# Nanobody replacements against a DUF1971 domain-containing protein

Target, a DUF1971 domain-containing protein from Rhodobacterales: MTDMLPKNAVHYATSRFTHETLPDKLRKDHSTKAGVWGLLVVQSGELLLRREDKEDFVITAGEVAVFAPQEVHSIEAMDNVEFEVQFHRQEAPDAA

Starting nanobody, numbered sequentially along the chain: QVQLVESGGGLVQAGGTLKLSCAASGSVGDIDAMAWYRQAPGKQRELVASIIINDSTIYADSVKGRFTISKDNAENTLYLRMNSLKPEDTAVYYCKAQGFRDGRRELYWGQGTQVTVSS

Every structure and outcome here comes from a prediction model, and no binding was measured.

## Candidate 1

Replacing the nanobody's A with F at position 33 (CDR1) and R with Y at position 105 (CDR3) ranked far worse than the starting design, which remained the incumbent. A33 had rested against target V64, while R105 had formed a salt bridge with target E63 and hydrogen-bonded to the V58 backbone. The candidate could not be placed reliably, so crowding by the new rings is only a guess.

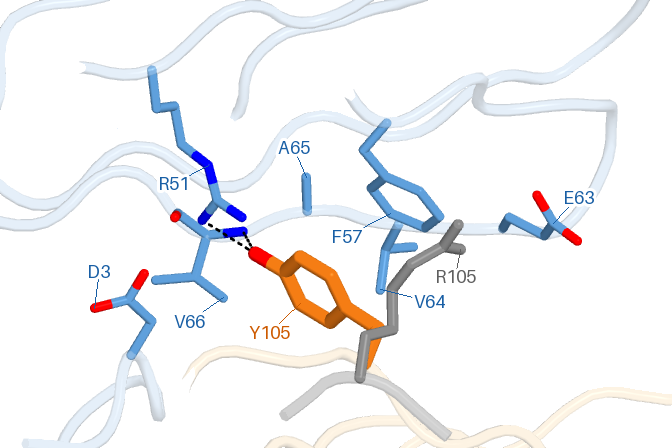
R to Y at position 105 near target F57 and E63, with the old side chain gray, the new one orange and target residues blue. The close-ups each come from a single predicted structure, whose polar contacts are dashed; only those that persist from model to model count as bonds in the text.

## Candidate 2

With D to N at position 30 (CDR1) and N to T at position 54 (CDR2), computed binding went up, making this the incumbent. Residue 30 still only grazed target M4, and T54 kept the hydrogen bond to target Q86. Binder I52 gained contact with target V41, perhaps reflecting a snugger CDR2, though neither replacement was tested alone.

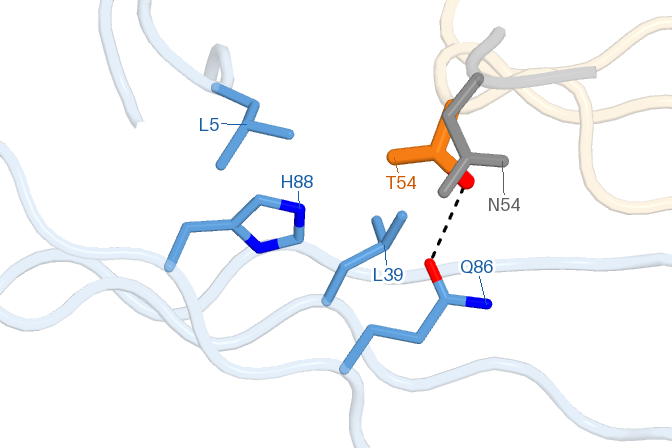
N to T at position 54, beside target L39 and Q86.

## Candidate 3

Q to Y at position 98 and F to N at position 100, both in CDR3, were predicted to diminish binding sharply and were dropped. Y98 preserved the glutamine's contacts with target E63 and V64, including the backbone hydrogen bond. F100 had lain against target D3, F57 and A65, whereas the smaller, polar N100 merely brushed D3. Lost aromatic packing is a plausible cause.

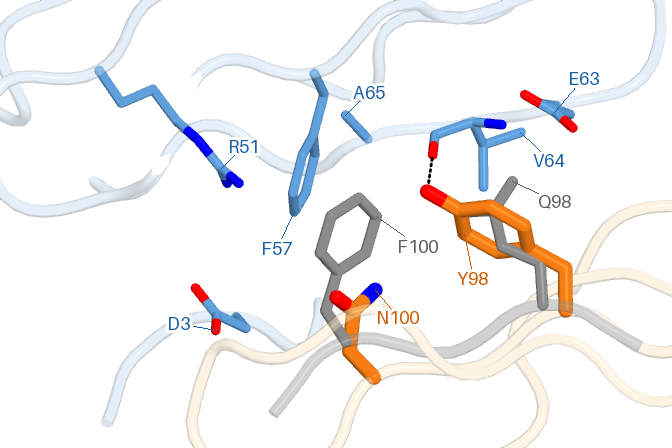
Q to Y at position 98 and F to N at position 100, with target D3, F57, E63 and V64.

## Candidate 4

The CDR2 pair of T to S at position 54 and S to Q at position 56 ranked worse, leaving the incumbent in place. Q56 still hydrogen-bonded to target Q86, but S54 lost its own bond to that residue. Threonine's methyl group may help hold the hydroxyl in position.

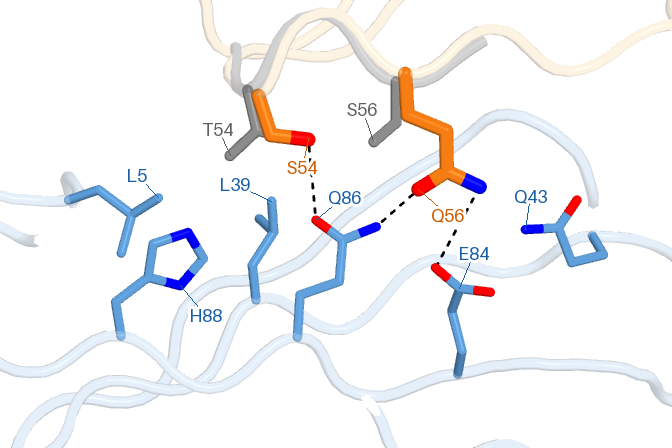
T to S at position 54 and S to Q at position 56, around target Q86.

## Candidate 5

A to V at position 33 (CDR1), with R to S at position 104 and R to P at position 105 (CDR3), made the modelled interface deteriorate and was not kept. Residue 33 stayed against target V64, and residue 104 remained marginal to target E55. P105 touched target F57 but could not supply arginine's bonds to E63 and V58, which may explain the decline.

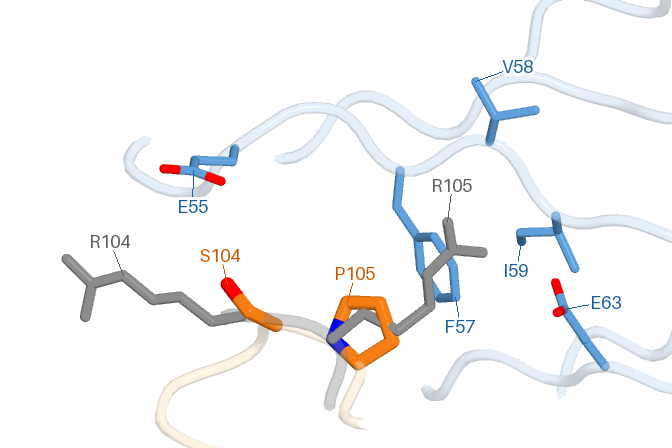
R to S at position 104 and R to P at position 105, near target E55, F57 and E63.

## Candidate 6

I to T at position 52 and S to T at position 56 (CDR2), plus D to G at position 102 (CDR3), were predicted to boost binding and became the incumbent. T52 kept the contacts with target V41 and V64, and T56 kept the bond to Q86. D102 had made a backbone hydrogen bond with target D3, but also put two negative charges close together. Removing that repulsion may have outweighed losing this bond and the one from framework Y37 to target A61.

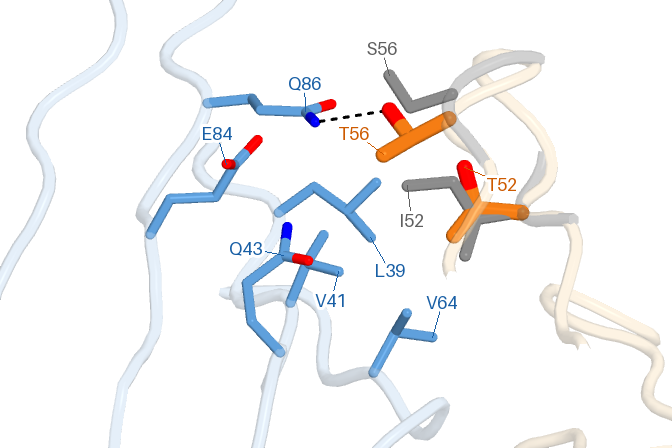
I to T at position 52 and S to T at position 56, with target V41, V64 and Q86.

## Candidate 7

After Q to W at position 98 and R to N at position 105 in CDR3, computed binding went down steeply, and the incumbent stood. W98 spread across target F57 and G62 through V64, but lost the hydrogen bond to the V64 backbone. N105 retained only the F57 contact. The larger ring apparently could not make up for the missing polar interactions.

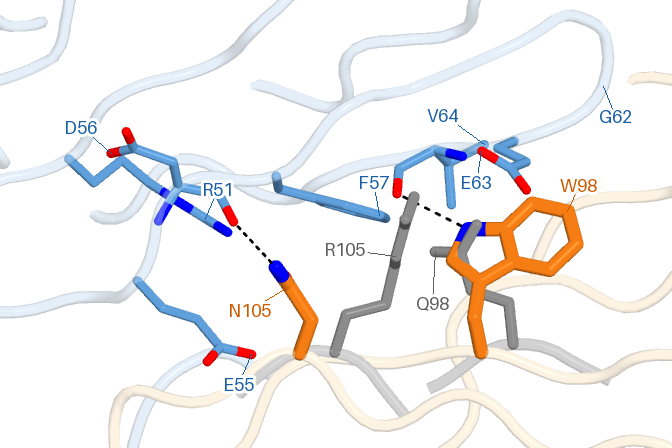
Q to W at position 98 and R to N at position 105, near target F57, E63 and V64.

## Candidate 8

Combining G to E at position 29 (CDR1), I to Y at position 58 (CDR2) and Q to W at position 98 (CDR3) ranked far worse and was discarded. G29 had hardly reached target M4, I58 had leaned on Q43 and G62, and Q98 had bonded to V64. No dependable binding mode emerged, leaving the cause unresolved.

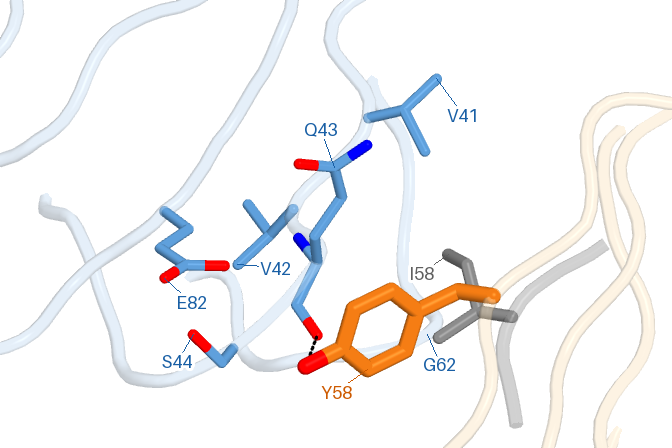
I to Y at position 58, near target V41, Q43 and G62.

## Candidate 9

T to E at position 52 (CDR2), with Q to T at position 98 and R to H at position 104 (CDR3), was predicted to bind far more weakly and was set aside. The new placement was uncertain. Glutamate would bring a charge against target V41 and V64, threonine might fall short of the V64 backbone, and histidine would probably forfeit the incumbent's salt bridge from R104 to target E55.

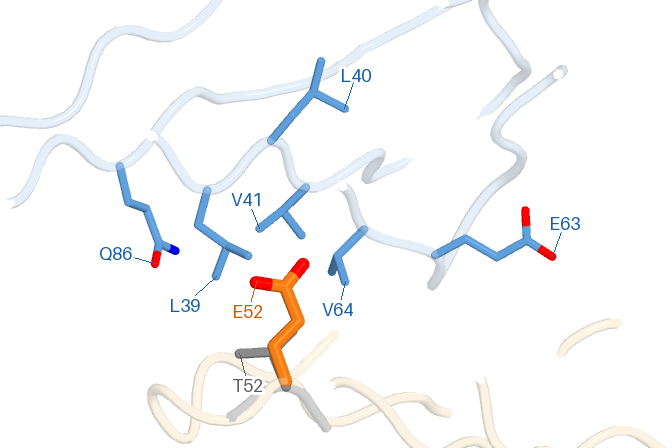
T to E at position 52, overlaid on the earlier design's pose, with target V41 and V64.

## Candidate 10

G to E at position 29 (CDR1) and R to D at position 105 (CDR3) improved the modelled interface, giving a new incumbent. Residue 29 stayed peripheral, near target M4. D105 kept the F57 contact and traded arginine's bonds to target E63 and V58 for a salt bridge with target R51. Binder Q98 now reached target F57, F100 reached K54, and G103 bonded backbone to backbone with E55. The charge reversal seems the likelier contributor, although it was not isolated.

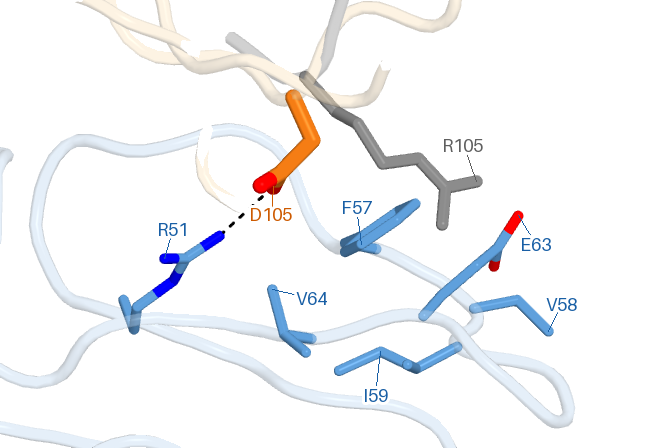
R to D at position 105, with target R51, F57 and E63.

## Candidate 11

S to P at position 50 (CDR2) and F to Y at position 100 (CDR3) ranked far worse and were not retained. Y100 kept the ring's contacts and added a hydrogen bond to target D3. P50 still touched target G62 but lost the bond to its backbone. Proline cannot donate a hydrogen bond and may also have strained the binder's strand.

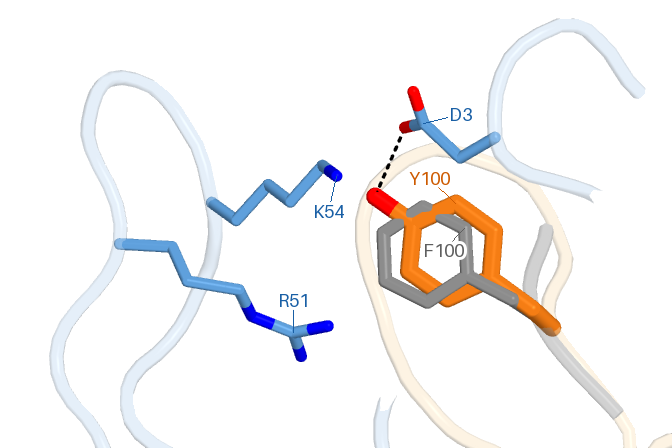
F to Y at position 100, near target D3 and K54.

## Candidate 12

Computed binding dropped heavily with S to G at position 50 and T to I at position 54 (CDR2), plus L to N at position 107 (CDR3), so the incumbent stayed. The complex was too uncertain to read. L107 had only skimmed target E63, so removing the hydroxyls that bonded to target G62 and Q86 seems the likelier problem.

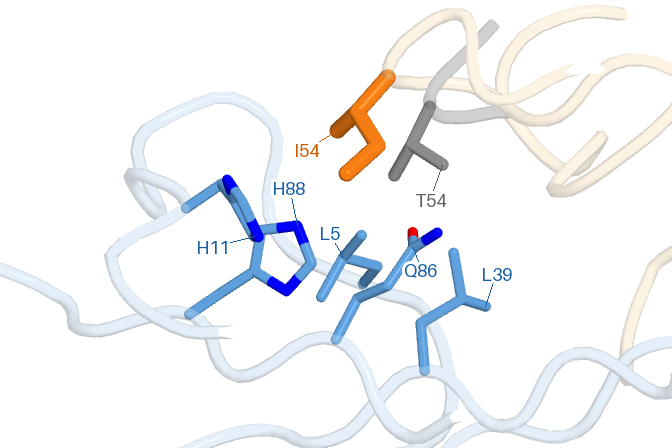
T to I at position 54, with target L5, L39 and Q86.

## Candidate 13

T to N at both positions 54 and 56 in CDR2 was predicted to bind much more weakly and was abandoned. N56 still bonded to target Q86, but N54 lost both Q86 and L39. Binder S50 also lost its bond to target G62, and T52 its contact with V41, suggesting a shifted loop. N54 had reached Q86 in the starting design, so its fit probably depends on its neighbors.

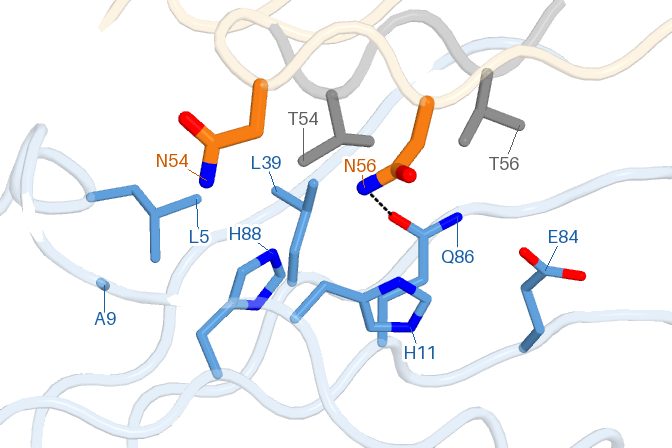
T to N at positions 54 and 56, around target L39, Q86 and H88.

## Candidate 14

D to S at position 32 (CDR1), with I to V at position 53 and T to I at position 54 (CDR2), caused a large deterioration in the modelled interface and went no further. Residue 32 was marginal either way. The shorter V53 lost target L5, while I54 touched L5 and L39 but could not hydrogen-bond to Q86. Hydrophobic contact alone may be insufficient at position 54.

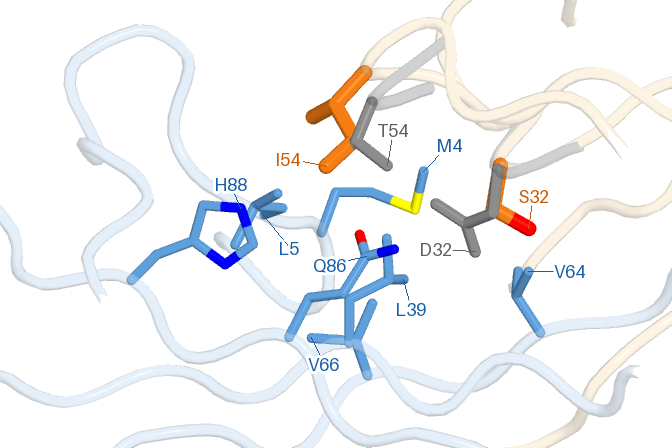
D to S at position 32 and T to I at position 54, with target L5, L39, V64 and Q86.

## Candidate 15

I to Y at position 58 (CDR2) and D to R at position 105 (CDR3) ranked far below the incumbent, which was kept. Y58 still lay against target Q43. R105 returned to target E63 and V58, giving up R51, and the CDR3 contacts gained in candidate 10 disappeared. This supports aspartate at position 105, though the tyrosine may share responsibility.

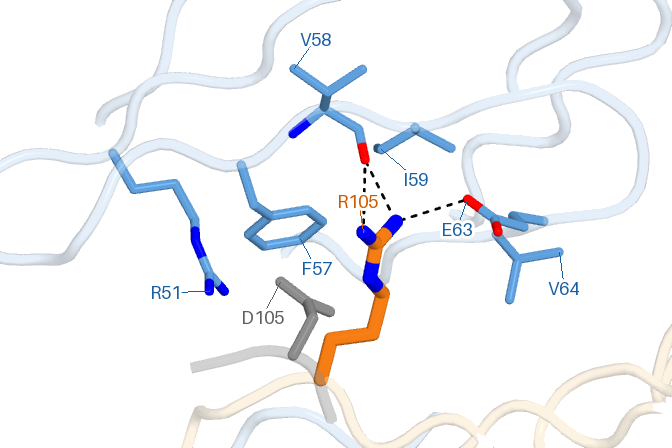
D to R at position 105, with target R51, V58 and E63.

## Candidate 16

N to P at position 30 (CDR1) and L to G at position 107 (CDR3) were predicted to diminish binding and were not adopted. P30 settled against target M4, while G107 lost leucine's faint contact with target E63. Binder I53, Q98 and F100 lost target L5, F57 and K54 respectively. Changed backbone flexibility may have moved the loops.

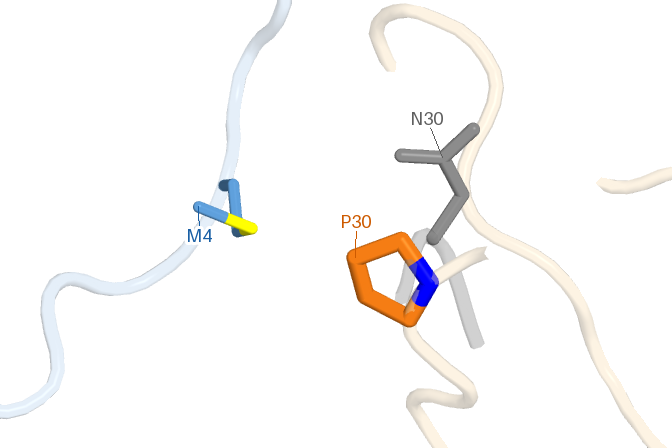
N to P at position 30, beside target M4.

## What this target wants from a binder

Candidate 10 was the best overall and ranked far better than the start, with a confidently modelled interface. It carried forward the replacements from candidates 2 and 6.

Final sequence: QVQLVESGGGLVQAGGTLKLSCAASGSVENIDAMAWYRQAPGKQRELVASITITDTTIYADSVKGRFTISKDNAENTLYLRMNSLKPEDTAVYYCKAQGFRGGRDELYWGQGTQVTVSS

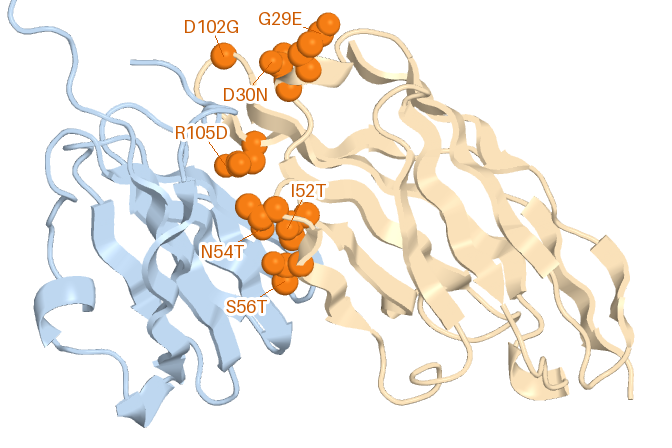
The final complex, with the target pale blue, the binder pale orange and side chains that differ from the start as orange spheres.

In CDR2, the predictions favor compact hydroxyl side chains: S50 for the target's G62 backbone, T52 against V41 and V64, and T54 and T56 for Q86. Hydrophobic I53 and I58 rest on target L5 and Q43, and in CDR1 the small A33 meets V64.

In CDR3, they favor Q98 bonding to the target's V64 backbone, an aromatic F100 against D3 and K54, and complementary charges, with K96 facing target E63 and D105 facing R51.

They disfavor an acid beside target D3, larger side chains at binder positions 33 and 58, replacing Q98, and removing the hydroxyl at position 50 or 54. Because the replacements always came in groups, each single-position preference remains an inference.